# A minibinder against ribosomal protein bS6

A tryptophan set in a β-strand offers its broad indole ring to any protein approaching the sheet of bS6, a small ribosomal subunit protein from Bacteroidota. The surrounding surface mixes nonpolar side chains with acidic and basic ones.

Target sequence: MNNYELMVIFTPVLSDDEFKAAQKKYAALVTENGGSVVAENPWGLKSLAYPIQKKTTGLYWVLEYSAPAEFNEKLKIQMLRDESVLRQLCTKLDKYAVEYNAKKRSGVKTGTEKAVEA

Starting binder, 92 residues: SSYLNRMSRAERRRLLRLARRALRLVREIRDPQEAERRATAVFERAGVKVWIHLLRSGRTEKPYIDLFAADEDPDTGGEGYTLASLVRALEQ

This is the structural model for those sequences.
Amino acid sequence: MNNYELMVIFTPVLSDDEFKAAQKKYAALVTENGGSVVAENPWGLKSLAYPIQKKTTGLYWVLEYSAPAEFNEKLKIQMLRDESVLRQLCTKLDKYAVEYNAKKRSGVKTGTEKAVEA
Amino acid sequence: SSYLNRMSRAERRRLLRLARRALRLVREIRDPQEAERRATAVFERAGVKVWIHLLRSGRTEKPYIDLFAADEDPDTGGEGYTLASLVRALEQ
Repeated sequence: MNNYELMVIFTPVLSDDEFKAAQKKYAALVTENGGSVVAENPWGLKSLAYPIQKKTTGLYWVLEYSAPAEFNEKLKIQMLRDESVLRQLCTKLDKYAVEYNAKKRSGVKTGTEKAVEA
Repeated sequence: SSYLNRMSRAERRRLLRLARRALRLVREIRDPQEAERRATAVFERAGVKVWIHLLRSGRTEKPYIDLFAADEDPDTGGEGYTLASLVRALEQ
């Protein structure tokens, strides 16, 4: 069991309902495959620093979860085949990152929290 | 991470220096657009293809970075980290 943080960029052409459905799909994949969802943040529409598939914006969604390592490889493959996904970035979280994220959710201040990343 | 494992020791040390500089810029520069631009420039001036996504909410920010091999198309690849996790991975 490892802790992960997954950032997904969906194509901006998704409707709000399609964006919510995509979020539910991938959250369910985690829970159906021996994982647990810790938090999710639909950041919504943002400008891209580089065009991807000629898009200049994307719908950003961040998921924190725990899951078996072998599931993460399957998740990446499934996202590569999903035409609504422009990009995904997955980070394995150490204990400091997990603690930082938990403190952020509870509202506990972390000193230099504006400039600090766990 | 298979991307970092394929790098030579010299390449990893160089990337570590770049990642540390970029992380300092993100932490020091308050304007998120300027922080993202300046951090990106550290890598690009050194010939390292990157895409930085600075997600910011209130007092919390996550500078995600997507690294590309020199011949890699953004549509087909890249390896994702936060700047902090990249630094930690390279220090190992």

Every structure and outcome described here was predicted, and none rests on a measurement. In each round, a script made one or more changes to the running best, and the variant was compared with it. Changed residues always belong to the binder.

## Round 1: Ser57→Lys

Ser57, in the binder's first strand, rested against target Trp43. The Ser57→Lys variant gained predicted affinity and became the running best. Lysine kept the same partner, and its longer, positively charged side chain probably suited the electron-rich indole better. Elsewhere, binder Pro74 met target Tyr50, while binder Trp51 left target Ile9.

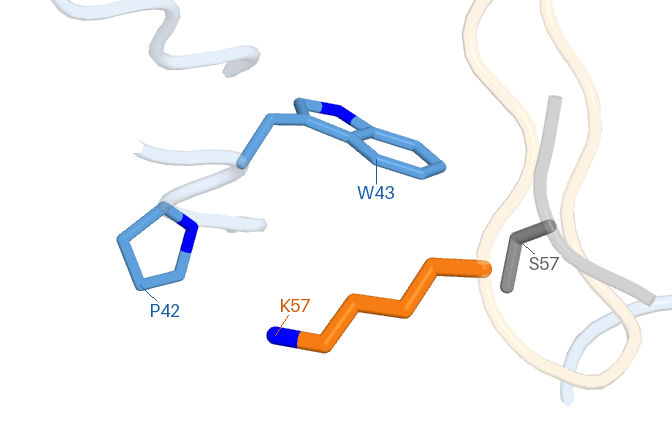
Ser57→Lys beside target Pro42 and Trp43, with the old side chain gray, the new one orange and target residues blue. The close-ups each come from a single predicted structure, whose polar contacts are dashed; some don't hold up in repeat predictions, and the text doesn't count them.

## Round 2: Arg27→Tyr/Arg30→Tyr/Arg56→Thr

Arg27 in the first helix grazed target Thr112, loop residue Arg30 had no steady partner, and Arg56 in the first strand brushed target Trp43. When these changes were introduced, the predicted complex was far weaker, and they were dropped. The binder could no longer be placed reliably. Such sparse original contacts do not explain the loss, and no single change can be blamed.

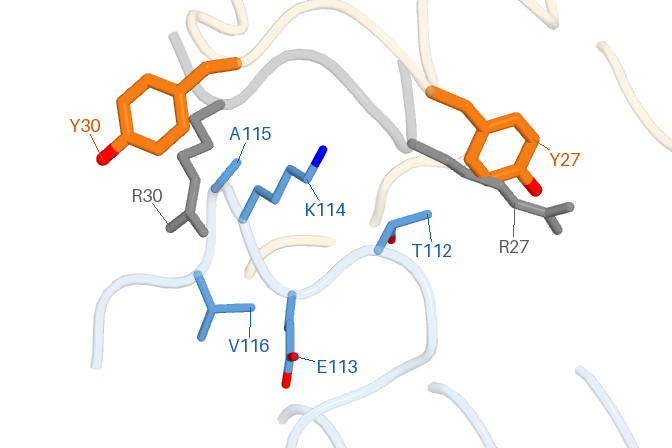
Arg27→Tyr and Arg30→Tyr, with target residues Thr112 through Val116.

## Round 3: Thr82→Arg

In the running best, Thr82 of the third strand only just reached target Glu5 and Thr91. In a word, the prediction for Thr82→Arg was better, and the change was kept. Arginine formed salt bridges with target Glu5 and Glu117 and a hydrogen bond to Asn101. Its length and charge apparently suited this acidic patch, although binder Lys62 gave up its own bond to target Asn101.

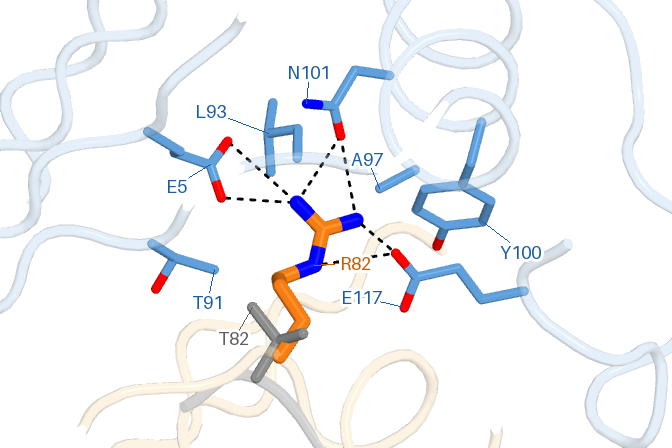
Thr82→Arg among target Glu5, Thr91, Asn101 and Glu117.

## Round 4: His53→Trp/Lys62→His

His53, in the first strand, lay against target Met7 and Tyr60, hydrogen-bonding to the latter; Lys62, in the second, formed a salt bridge with target Glu5. The variant lost a great deal of predicted affinity and was set aside. Tryptophan touched target Met7, Ile9, Arg87 and Leu89 but left Tyr60, while His62 made only glancing contacts. The salt bridge from binder Glu36 to target Lys46 also vanished. Added packing seemingly could not repay the lost polar pairings, though either change might have been responsible.

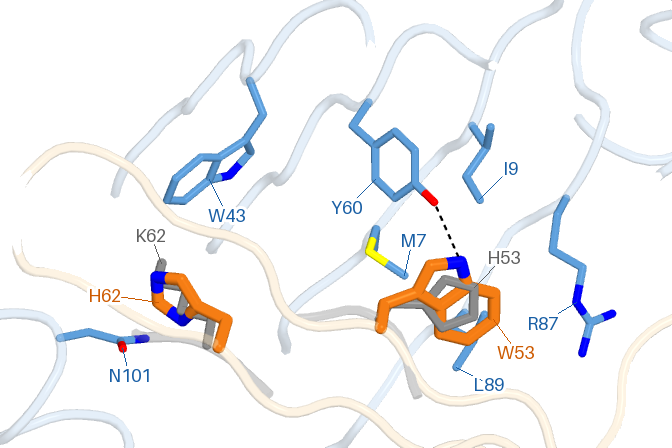
His53→Trp/Lys62→His, with target Met7, Trp43, Tyr60, Arg87 and Asn101.

## Round 5: Lys62→Tyr

Lys62 leaned on target Glu5 and paired with its charge. With tyrosine introduced, the modelled complex was about as tight, and lysine stayed. The ring lay against target Glu5, Trp43 and Val62, suggesting that broader packing made up for the missing salt bridge.

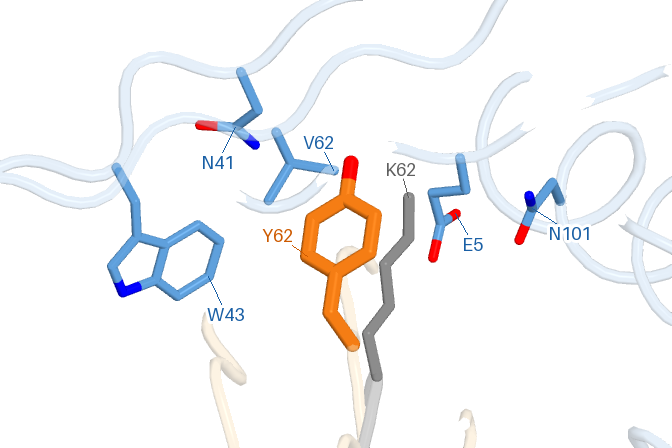
Lys62→Tyr near target Glu5, Trp43, Val62 and Asn101.

## Round 6: Arg56→Met/Pro63→Leu

Arg56 skimmed target Trp43, and Pro63 in the second strand had no lasting target contact. The computed verdict on the pair was better, and both were carried forward. Methionine settled against target Lys114, while leucine found no steady partner. Binder Lys62 gained contact with target Trp43 and regained its bond to Asn101. Replacing proline may have made the strand more regular, but the changes were not tested separately.

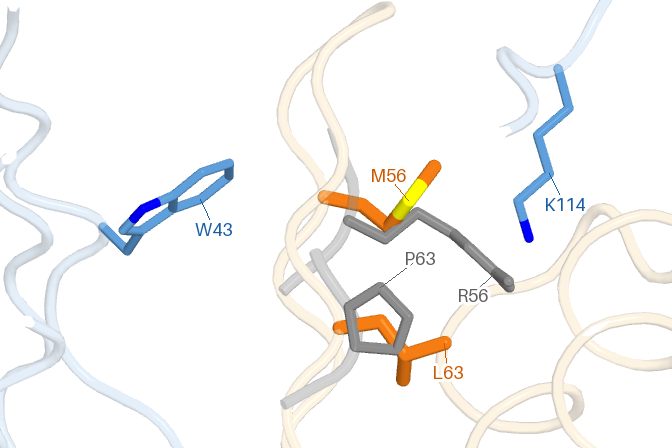
Arg56→Met/Pro63→Leu, with target Trp43 and Lys114.

## Round 7: Glu36→Asp

Glu36, in the second helix, formed a salt bridge with target Lys46. The Glu36→Asp variant suffered a large loss of predicted affinity, so glutamate remained. No dependable binding arrangement emerged. Aspartate carries the same charge on a chain one methylene shorter, so reach probably mattered, although its poorer fit to a helix may also have contributed.

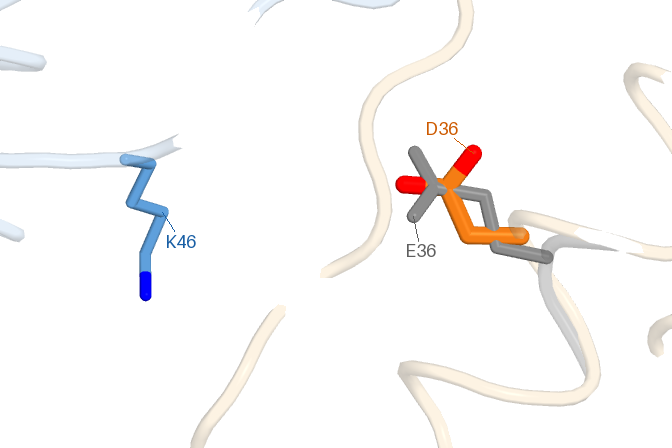
Glu36→Asp and target Lys46.

## Round 8: Trp51→Arg/Arg59→Pro/Lys62→Tyr

Trp51 of the first strand nestled among target Ile9, Leu48, Tyr50, Ile52 and Arg87. Loop residue Arg59 hydrogen-bonded to target Lys104 and Gly107, and binder Lys62 engaged target Glu5, Trp43 and Asn101. When all three were replaced, the predicted complex was far weaker, and the variant was discarded. The binder sat differently, with none of the new residues in steady contact. Tyr62 had been tolerated earlier, so suspicion fell on the charge introduced at a largely nonpolar patch or on proline's backbone constraint.

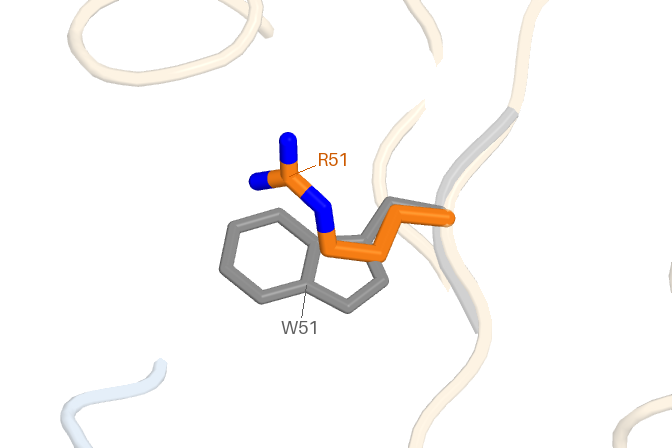
Trp51→Arg, with the old binder laid onto the new pose and no target residue near enough to draw.

## Round 9: Leu54→Val/Met56→Arg/Asp66→Glu

In the first strand, Leu54 grazed target Lys46 and Met56 touched target Lys114. In the second, Asp66 lay against target Leu89 and formed a salt bridge with Arg87. Summed up in a word, the prediction was better, and this variant became the running best. Val54 and Glu66 kept their predecessors' partners, and Arg56 again brushed target Trp43. The contacts leave the gain unexplained; valine's preference for strands is one possibility.

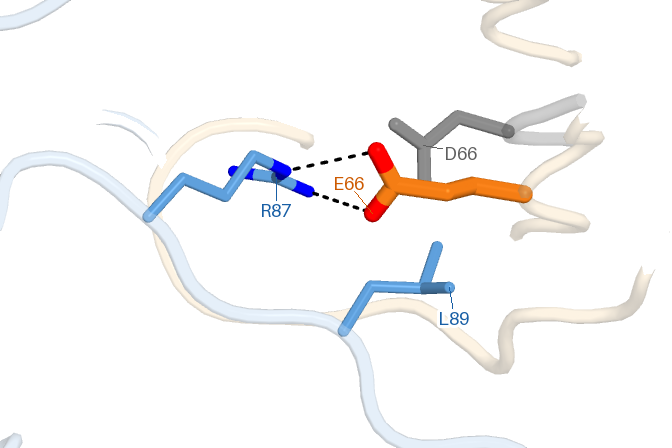
Asp66→Glu beside target Arg87 and Leu89.

## Round 10: Arg27→Lys

Arg27 now rested on target Val116. The Arg27→Lys variant roughly kept its predicted affinity and was not adopted. Lysine had no steady partner, which suggested that this contact with the target's tail was worth little.

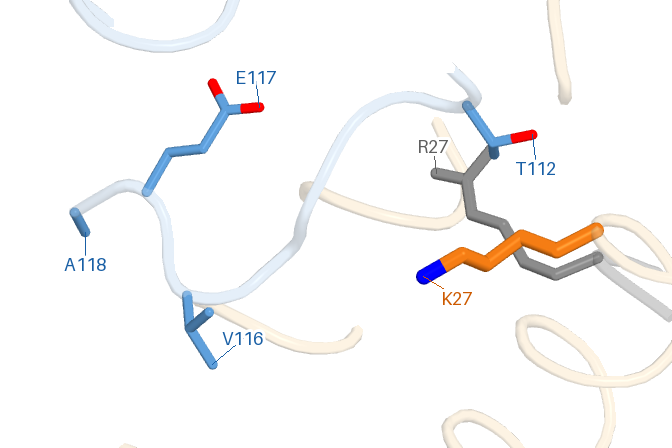
Arg27→Lys, with target Thr112, Val116, Glu117 and Ala118.

## Round 11: Glu66→Ser

Glu66 touched target Leu89 and paired with Arg87. When serine was introduced, the computed complex was essentially no different, and glutamate stayed. Serine scarcely reached target Leu89 and lost the salt bridge, while binder His53 switched its hydrogen bond from target Tyr60 to Arg87. Perhaps the bridge contributed little, or rearranged contacts compensated.

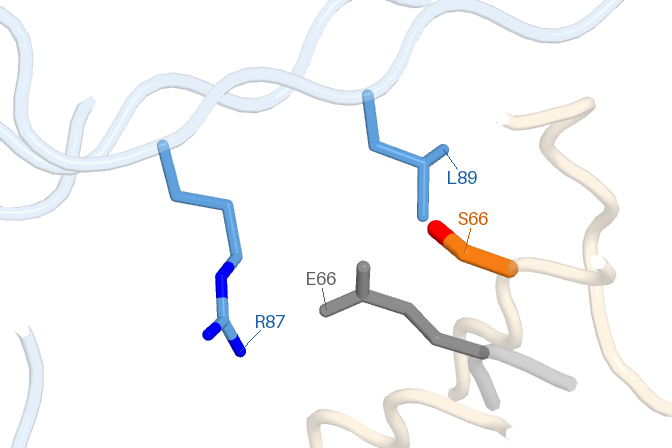
Glu66→Ser beside target Arg87 and Leu89.

## Round 12: Lys62→Ile

Lys62 paired with target Glu5, lay against Trp43 and hydrogen-bonded to Asn101. The one-word prediction for Lys62→Ile was worse, and lysine was retained. Isoleucine touched target Trp43 and Val62 but lost both polar partners. Tyrosine had at least stayed against Glu5, so a shorter, branched side chain probably covered too little to offset the lost bonds.

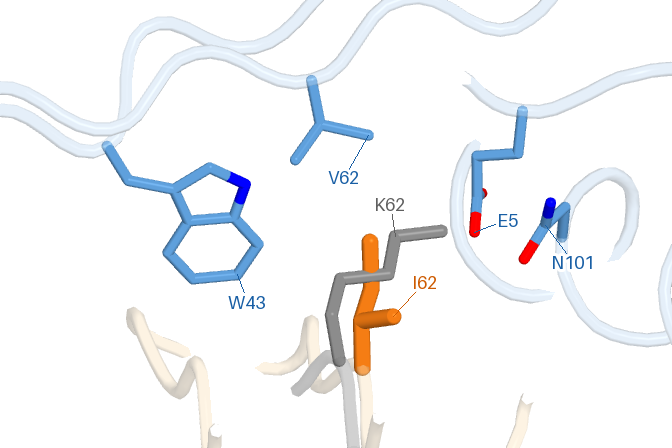
Lys62→Ile among target Glu5, Trp43, Val62 and Asn101.

## Round 13: Leu55→Tyr/Arg56→Lys

Leu55, in the first strand, fitted among target Trp43, Lys46 and Tyr60, while Arg56 lightly touched the same tryptophan. The variant lost much of its predicted affinity and was dropped. Tyrosine retained only target Trp43, Lys56 had no steady contact, and binder Lys57 came off the indole. A poor fit at position 55 seemed the likelier cause, though it was not isolated.

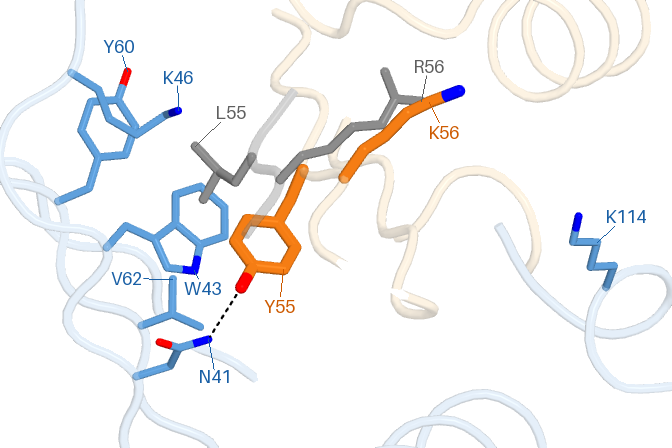
Leu55→Tyr/Arg56→Lys, with target Trp43, Lys46, Tyr60 and Lys114.

## Round 14: Lys62→Arg

Lys62 still linked target Glu5, Trp43 and Asn101. With arginine in its place, the predicted complex was about as tight, leaving the running best unchanged. Arginine reproduced the salt bridge, packing and hydrogen bond, so either long, basic side chain appeared to serve.

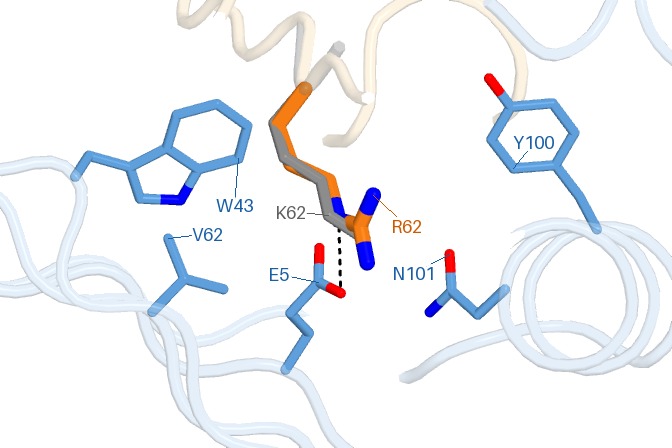
Lys62→Arg near target Glu5, Trp43 and Asn101.

## Round 15: Leu55→Arg

Leu55, seated against target Trp43, Lys46 and Tyr60, was now changed alone. Put briefly, the prediction was far worse, and leucine stayed. Like tyrosine, arginine held only target Trp43. Binder Lys57 and Lys62 lost that ring, and binder His53 lost its bond to target Tyr60. Both larger replacements probably disturbed a snug fit, with arginine also bringing a like charge near target Lys46.

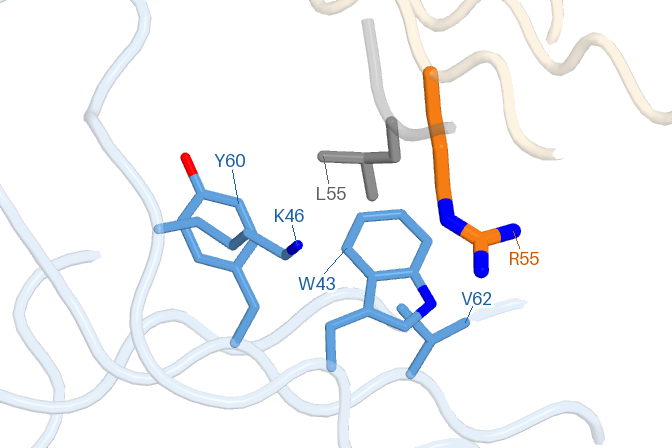
Leu55→Arg among target Trp43, Lys46, Tyr60 and Val62.

## Round 16: Trp51→Gly

Trp51 covered target Leu48, Tyr50, Ile52 and Arg87. The Trp51→Gly variant lost predicted affinity and was not kept. Glycine made only faint contact with target Tyr50. Binder His53 and Glu66 picked up that tyrosine, but apparently could not replace the surface buried by the indole.

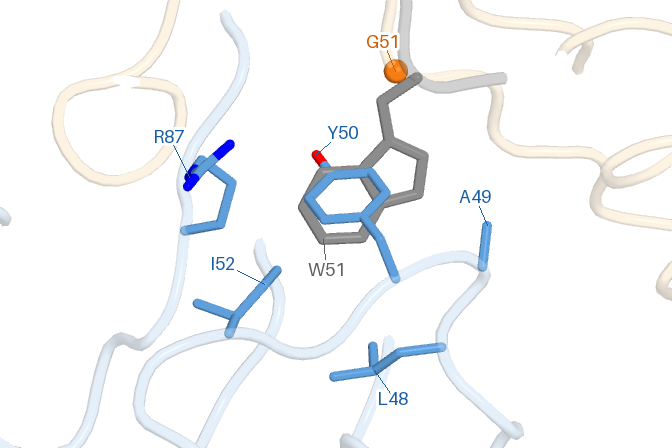
Trp51→Gly, with target Leu48, Ala49, Tyr50, Ile52 and Arg87.

## The final design

The best design overall came from round 9. It carried Leu54→Val/Ser57→Lys/Pro63→Leu/Asp66→Glu/Thr82→Arg and was predicted to bind far better than the start, with a confidently modelled interface.

Final sequence: SSYLNRMSRAERRRLLRLARRALRLVREIRDPQEAERRATAVFERAGVKVWIHVLRKGRTEKLYIELFAADEDPDTGGEGYRLASLVRALEQ

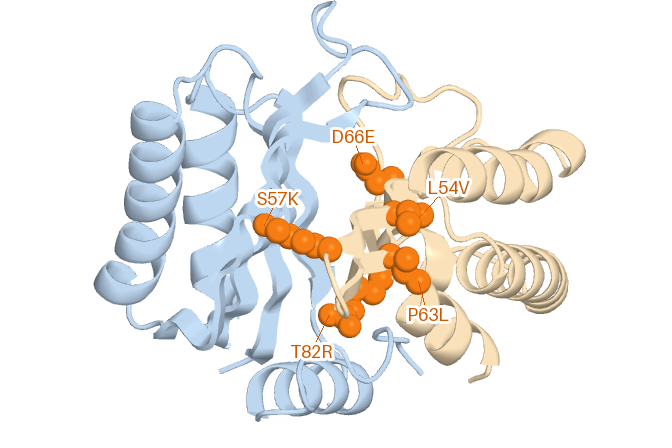
The final complex, with the target pale blue, the binder pale orange and side chains that differ from the start as orange spheres.

## What bS6 wants from a binder

The predictions favored a closely fitted first strand: a broad aromatic at binder position 51 against the target's Leu48–Ile52 loop, leucine at 55 among target Trp43, Lys46 and Tyr60, and lysine over serine at 57. Histidine at 53 also seemed suitable, though it was never changed alone.

Around this packing, they favored charged side chains with reach: binder Glu36 for target Lys46, and binder Arg82 for target Glu5 and Asn101. Position 62 accepted lysine, arginine or tyrosine, all of which kept contact with target Glu5. Lysine at 27 and serine at 66 were tolerated.

The predictions disfavored shortening the acid at 36, stripping the side chain from 51, placing isoleucine at 62, and putting a larger or positively charged residue at 55.